# Shaping a nanobody against a SnoaL-like domain protein

A glutamate on a helix of the target, a SnoaL-like domain protein, takes backbone hydrogen bonds from two loops of the starting nanobody.

Target sequence: METVAEQFNARINAHDLTGLGRLMSDDHRFVDTGGNVVAGKRACLAAWSEFFVAFPEYRNVVDSVTTEGSRISITGHSICPGHPALEGPARWTAVISADELVAEWHVQQG

Starting binder: DVQLVESGGGLVQPGGSLRLSCAASGDDFVPLTVGWYRQAPGKQRELVATIRIMYPPEYADSVKGRFTISRDNAKNTVYLQMNSLRPEDTAVYYCNAKRYVSRDDTEDYWGQGTLVTVSS

Predicted complex (target, then binder):
């Protein structure tokens, strides 16, 4: 049975905005590799929409998953042909709300 | 429907610092790429710095180590911190946001500019 963080990543790989929205808390936050924060579910979905248009071949490959309380960490790497700055080892951390939704998705280079 | 408004320009002595701000309208406007350009009198507009989601910031060679671009998406604001200013940095500074409409096409949004004068 997949964790909610793994389900969230599967929606990223599918470029599935509707599925992402269903897994986000209303106060959802996205934190990118540079520490840039996008706050709010609507703003995050708008940002994902543009990202999928710009990088239609982007996907994350999962190697391992660790759960510590309300935090689920995924390690792996990202693939995006033609865009080396988006590729390579990464860590994704999901903060899970009491309602079992993703309250924060944080991307770090691995 | 998207408006960019620059602020923070002014007169400063060589070696001084200024922080430019670019505020964007709308809660849902989080463009993938934001940048600062500048245009000195009689010169062509040139790229100064860009910041793109998931990418490291990029800088023109003439400003590396002195200028820092950052963004605060909660405030719909992009900043350019300019340190160790030189007379050559005198220009009107423009904010630009690029929203991808396909892999190779963007919609560009421009502010009206803010004047920076570096003079002793």
């Amino acid at each position: 049975m997949e964790t909610v963080a793994e389900q969230f990543n599967a929606r990223i790989n599918a470029h599935d905005l509707t599925g992402l929205g269903r897994l986000m808390s209303d106060d959802h936050r996205f934190v990118d590799t540079g520490g840039n924060v996008v706050a709010g579910k609507r703003a995050c979905l708008a940002a994902w929409s543009e990202f999928f248009v710009a990088f239609p071949e982007y996907r994350n490959v999962v190697d391992s998953v660790t759960t510590e309380g309300s935090r689920i960490s995924i390690t792996g790497h990202s693939i995006c042909p033609g865009h080396p700055a988006l590729e390579g080892p990464a860590r994704w951390t999901a903060v899970i709300s009491a309602d079992e939704l993703v309250a924060e998705w944080h991307v770090q280079q691995g | 429907d998207v408006q960019l408004v620059e602020s923070g320009g002014g007169l400063v002595q060589p070696g001084g610092s200024l922080r430019l701000s670019c505020a964007a309208s709308g809660d849902d406007f989080v463009p993938l790429t934001v940048g600062w350009y500048r245009q000195a009198p009689g010169k062509q507009r040139e790229l100064v710095a860009t910041i793109r989601i998931m990418y490291p910031p990029e800088y023109a060679d003439s400003v590396k180590g002195r200028f820092t671009i950052s963004r605060d998406n909660a405030k719909n604001t992009v900043y350019l911190q300019m340190n160790s200013l030189r007379p050559e940095d005198t220009a009107v500074y423009y904010c630009n946001a690029k929203r991808y409409v396909s892999r190779d096409d963007t919609e560009d949004y421009w502010g009206q500019g803010t004047l920076v004068t570096v003079s002793s």

That glutamate is target E50. Numbering runs sequentially along each chain, without an antibody scheme, and all substitutions are in the binder. The structures, and every verdict on whether binding rises, falls or holds, are computed rather than measured. Each candidate is built from and compared with the reference, the best design so far.

## CDR2 and CDR3

Problem: Binder M54 touches target D32, T33, F51 and V107; binder Y55 meets target F55, H83, A85 and L86; binder R103 forms a salt bridge with target E57. What does M54G/Y55R/R103S do?

Solution: Predicted binding is weaker, with no reliable pose. Glycine may leave methionine's hydrophobic space empty, though no substitution is tested alone.

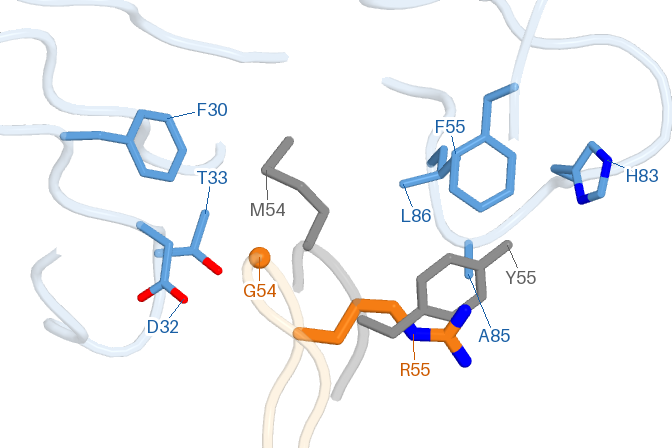
M54G/Y55R near target D32, F55 and L86, with old side chains gray, new ones orange and target residues blue. The close-ups each come from a single predicted structure, whose polar contacts are dashed; the text goes by what most predictions agree on, which may be fewer bonds.

Problem: Binder I53 grazes target F30 and D32, while binder R103 lies against target P56 and E57. How does I53Y/R103W fare?

Solution: It is expected to reduce affinity sharply. The binder cannot be placed confidently; burying a hydroxyl or losing the salt bridge could be responsible.

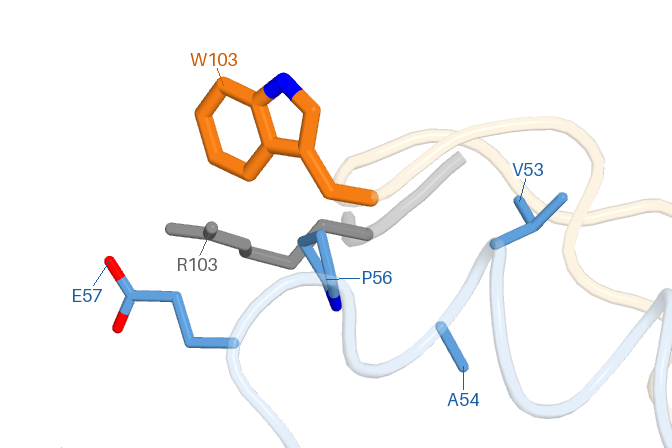
R103W beside target P56 and E57.

Problem: Binder R99 and Y100 both contact target E50, and the tyrosine also covers target A54. What follows from R99M/Y100W?

Solution: The pair is predicted to be very damaging. No dependable pose emerges, perhaps because a positive charge near the glutamate disappears or tryptophan crowds the helix.

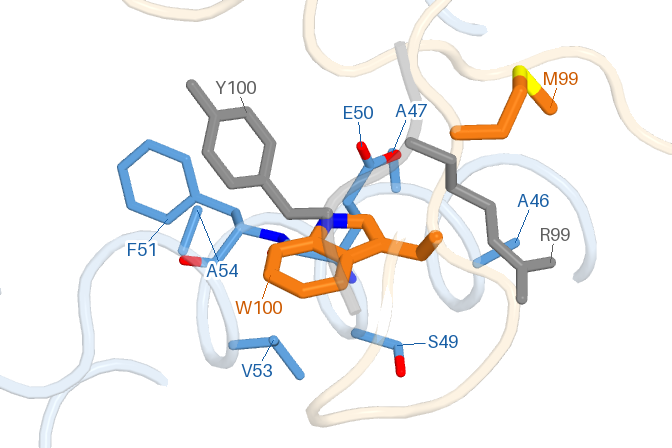
R99M/Y100W laid onto the reference pose, near target E50 and A54.

Problem: Binder R52 only brushes target F55. What if it changes along with binder Y100, in R52Y/Y100H?

Solution: Predicted binding is much weaker and the pose uncertain. Histidine may cover the helix less well than tyrosine, but R52Y could also contribute.

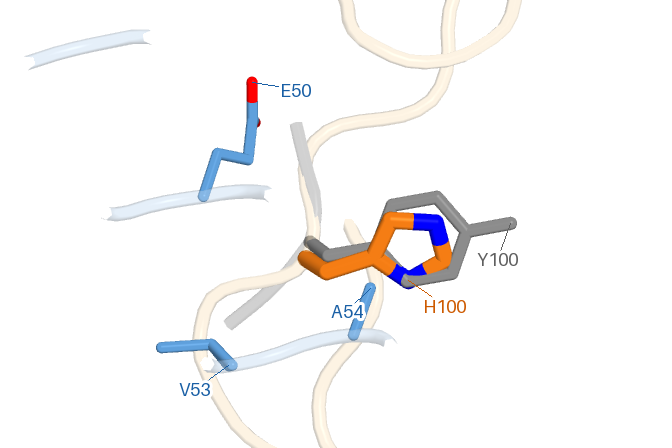
Y100H beside target E50, V53 and A54.

## The aromatic patch and its neighbours

Problem: Binder I53 scarcely reaches target F30 and D32, and binder P57 has no steady partner. What comes of I53F/P57K?

Solution: It is expected to enhance affinity, and this candidate becomes the reference. The phenylalanine nestles among target F30, V38, A47, W48 and F51, while the lysine skims target G34 and N36. The ring plausibly fills hydrophobic space, although the pair shares the credit.

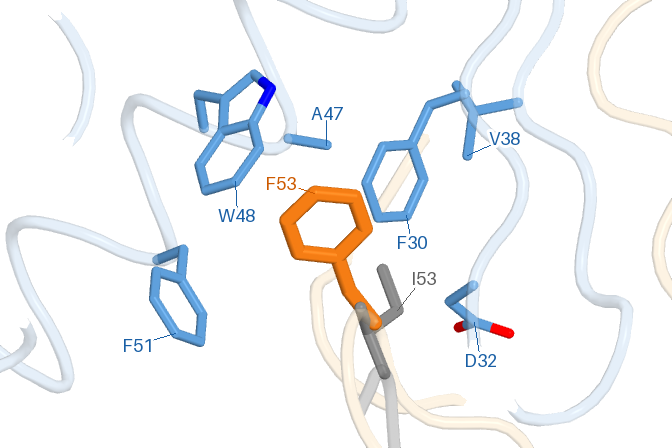
I53F among target F30, V38, W48 and F51.

Problem: Binder I51 rests on target N36, while binder P56 and S102 graze target G34 and V53, respectively. How does I51L/P56K/S102T compare?

Solution: Predicted binding is stronger, and all three carry forward. Leucine and threonine keep the old contacts, lysine reaches target T33, and binder M54 gains contact with target V107. That added packing may explain the gain.

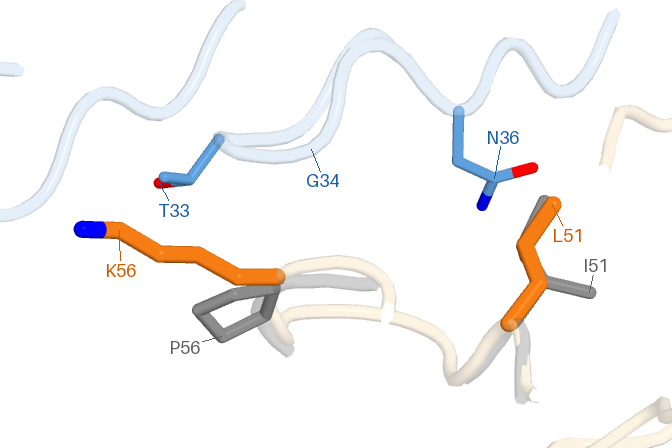
I51L/P56K beside target T33, G34 and N36.

Problem: Binder P31 and T102 lightly touch target E50 and V53, respectively. What about P31K/T102F?

Solution: This is predicted to destabilize the complex greatly, and no convincing pose remains. Such light contacts do not explain it; proline may help shape CDR1.

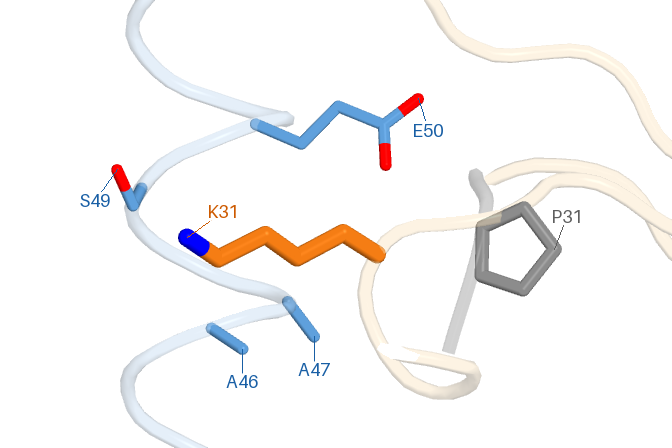
P31K laid onto the reference pose, near target A46 and E50.

Problem: Binder F53 sits in the aromatic patch around target F30 and F51, and binder K56 touches target T33. Where does F53L/K56P lead?

Solution: It is predicted to be tolerated, with no clear gain, so the reference stays. Leucine contacts target F30, D32 and V38, while proline finds no steady partner. Leucine apparently supplies enough hydrophobic packing here.

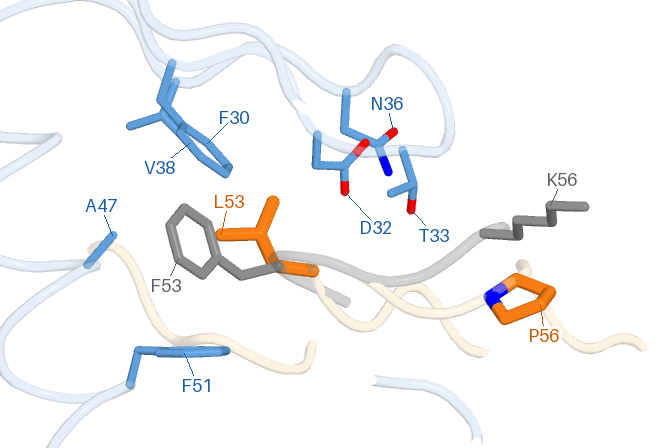
F53L/K56P near target F30, T33 and V38.

Problem: Binder F53 occupies that patch, binder V101 brushes target V53, and binder R103 leans on target P56. What does F53H/V101W/R103H bring?

Solution: Predicted binding is far weaker, without a trustworthy pose. Polar histidine may suit the patch poorly, though the CDR3 substitutions cloud that reading.

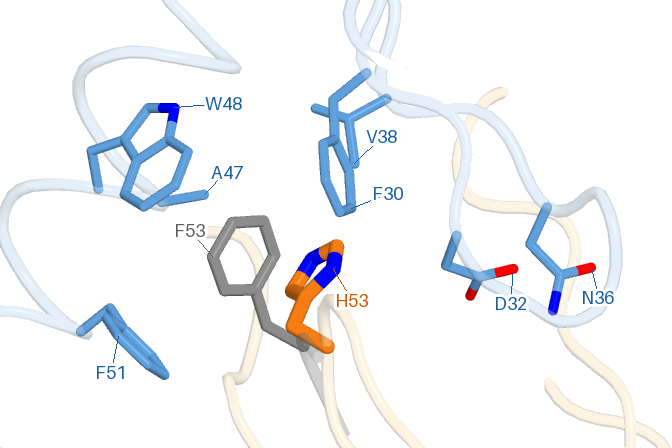
F53H among target F30, W48 and F51.

## CDR1 and the rim of the site

Problem: Binder D28 makes a salt bridge with target R42, and binder T102 skims target V53. What is the effect of D28E/T102S?

Solution: Predicted binding is about the same, and neither substitution is kept. The glutamate trades the bridge for contact with target A43, and binder V30 leaves target V38. This bridge seems dispensable.

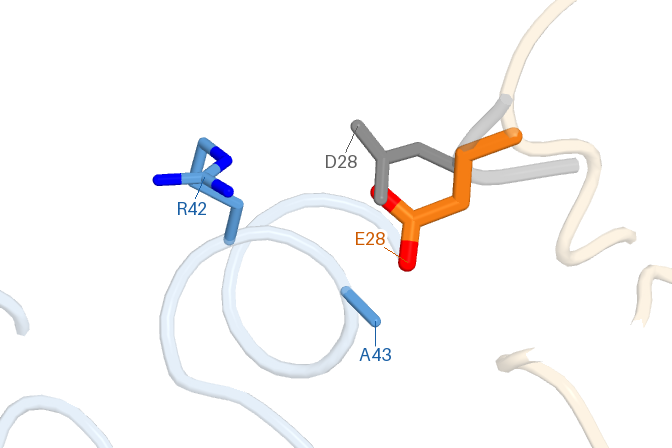
D28E beside target R42 and A43.

Problem: Binder V30 touches target V38; binder M54 meets target F30, F51, Y58 and V107; binder Y55 covers target F55, A85 and L86. How does V30S/M54G/Y55R do?

Solution: It is expected to reduce affinity greatly. As with the earlier candidate carrying M54G, the pose is unresolved, suggesting that methionine helps anchor the loop.

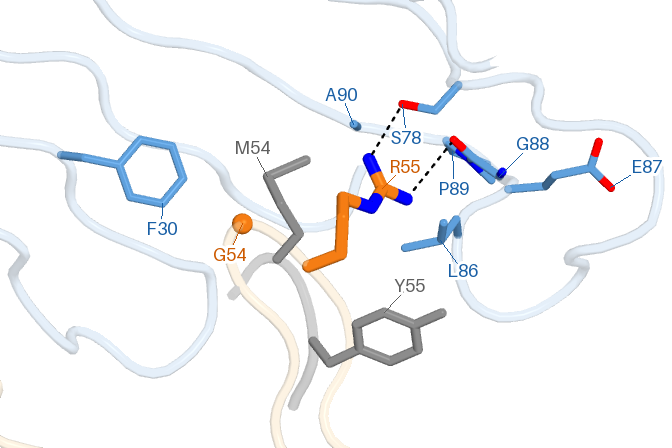
M54G/Y55R with target F30, L86 and E87.

Problem: Binder P31 and K57 graze target E50 and G34, respectively, and binder R99 lies against target E50. What happens with P31L/K57H/R99K?

Solution: The trio is predicted to be severely damaging, leaving no reliable pose. Losing the CDR1 proline is again a possible cause, but is not isolated.

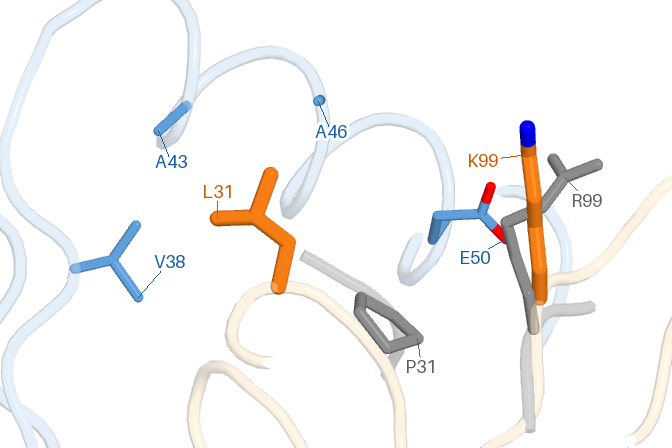
P31L/R99K near target A46 and E50.

## The CDR2 tip and the helix face

Problem: Binder R52 brushes target D32, and binder Y55 lies over target F55, A85 and L86. What does R52K/Y55R do?

Solution: It is predicted to stabilize the complex, giving a new reference. Arginine keeps those three partners, probably through its long hydrocarbon stem, and lysine grazes target D32 and N36. The contacts do not explain the gain, but the result shifts suspicion toward M54G in the earlier candidates with Y55R.

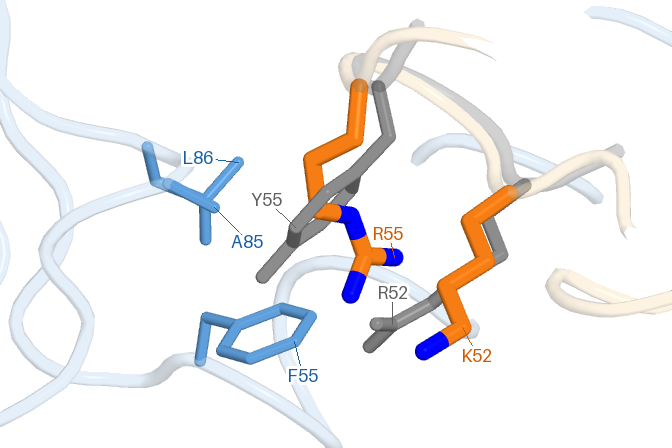
R52K/Y55R with target F55, A85 and L86.

Problem: Binder F53 contacts target F30, V38, A47 and F51, while binder K57 skims target G34 and N36. What if F53I/K57P restores the starting residues?

Solution: Predicted binding is weaker. Isoleucine retains only target F30, proline rests on target G34, and binder R55 and K56 each lose a contact. The shorter, beta-branched isoleucine probably underfills the patch.

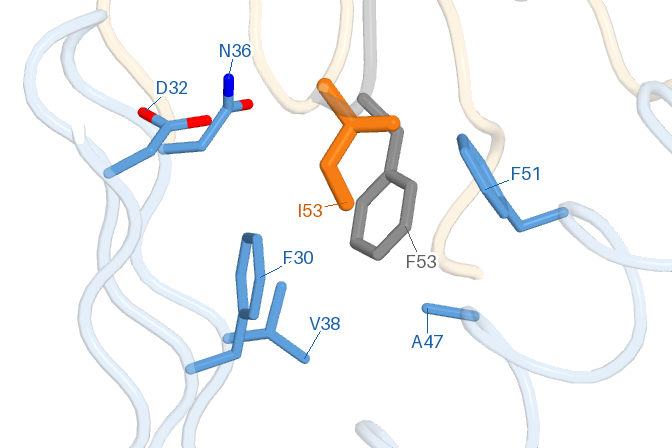
F53I among target F30, V38, A47 and F51.

Problem: Binder P31 grazes target E50, binder F53 sits in the aromatic patch, and binder Y100 covers target E50 and A54. How does P31A/F53V/Y100I compare?

Solution: A large loss of affinity is expected, and the binder has no dependable placement. Smaller side chains may weaken two packing sites while alanine loosens CDR1.

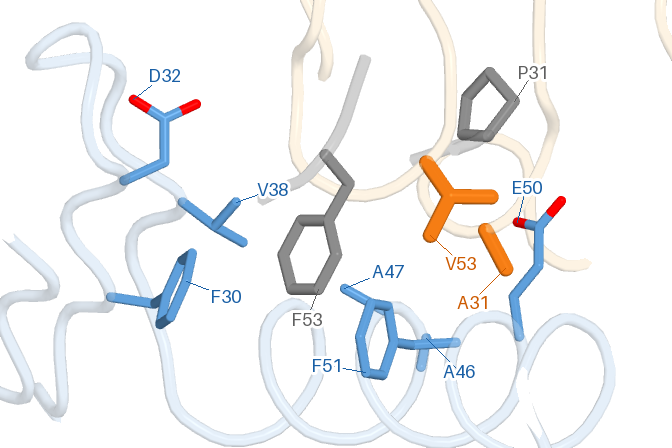
P31A/F53V near target F30, E50 and F51.

Problem: Binder L51 touches target N36, binder Y100 engages target E50 and A54, and binder R103 meets target P56 and E57. What results from L51Q/Y100M/R103F?

Solution: Predicted binding is much weaker. Methionine touches target V53 and A54, but the backbone hydrogen bond from this position to target E50 disappears, as does the salt bridge to target E57. These losses may outweigh glutamine's new hydrogen bond to target N36 and a new bridge from binder R99 to target E50.

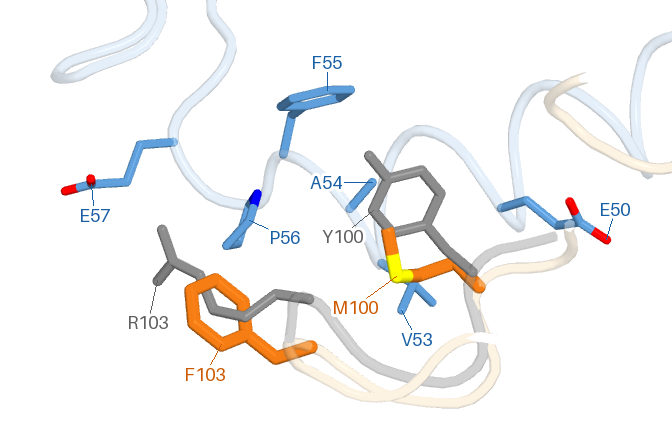
Y100M/R103F along target E50, A54, P56 and E57.

## The whole interface

The best design carries I51L/R52K/I53F/Y55R/P56K/P57K/S102T, and its predicted binding is far stronger than the start's, with a confidently modelled interface.

Final binder: DVQLVESGGGLVQPGGSLRLSCAASGDDFVPLTVGWYRQAPGKQRELVATLKFMRKKEYADSVKGRFTISRDNAKNTVYLQMNSLRPEDTAVYYCNAKRYVTRDDTEDYWGQGTLVTVSS

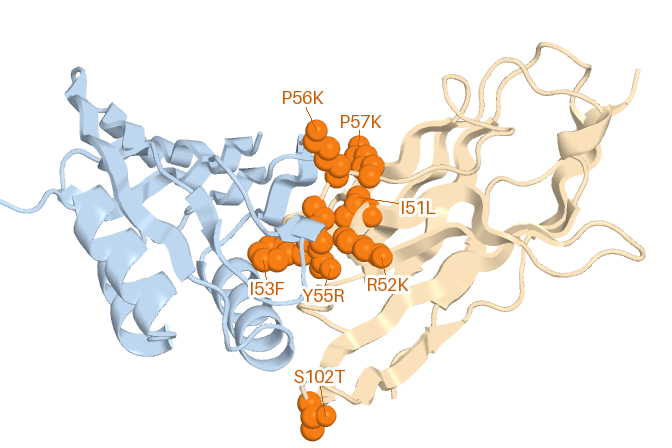
The final complex, with the target pale blue, the binder pale orange and side chains that differ from the start as orange spheres.

The predictions favor a hydrophobic CDR2 tip against target F30 and F51: phenylalanine at binder position 53, or possibly leucine, and methionine at 54, whose backbone bonds to target D32. Around it they favor binder L51 on target N36 and binder R55 across target F55, A85 and L86, accompanied by lysines at binder positions 52, 56 and 57 whose separate contributions are unknown.

Along the helix, they favor keeping the backbone hydrogen bonds from binder L32 and Y100 to target E50, with binder R99 alongside and binder R103 reaching target E57. In the binder, they argue against glycine at 54, small or polar side chains at 53, and replacing P31, R99, Y100 or R103, although each warning rests on substitutions made in combination.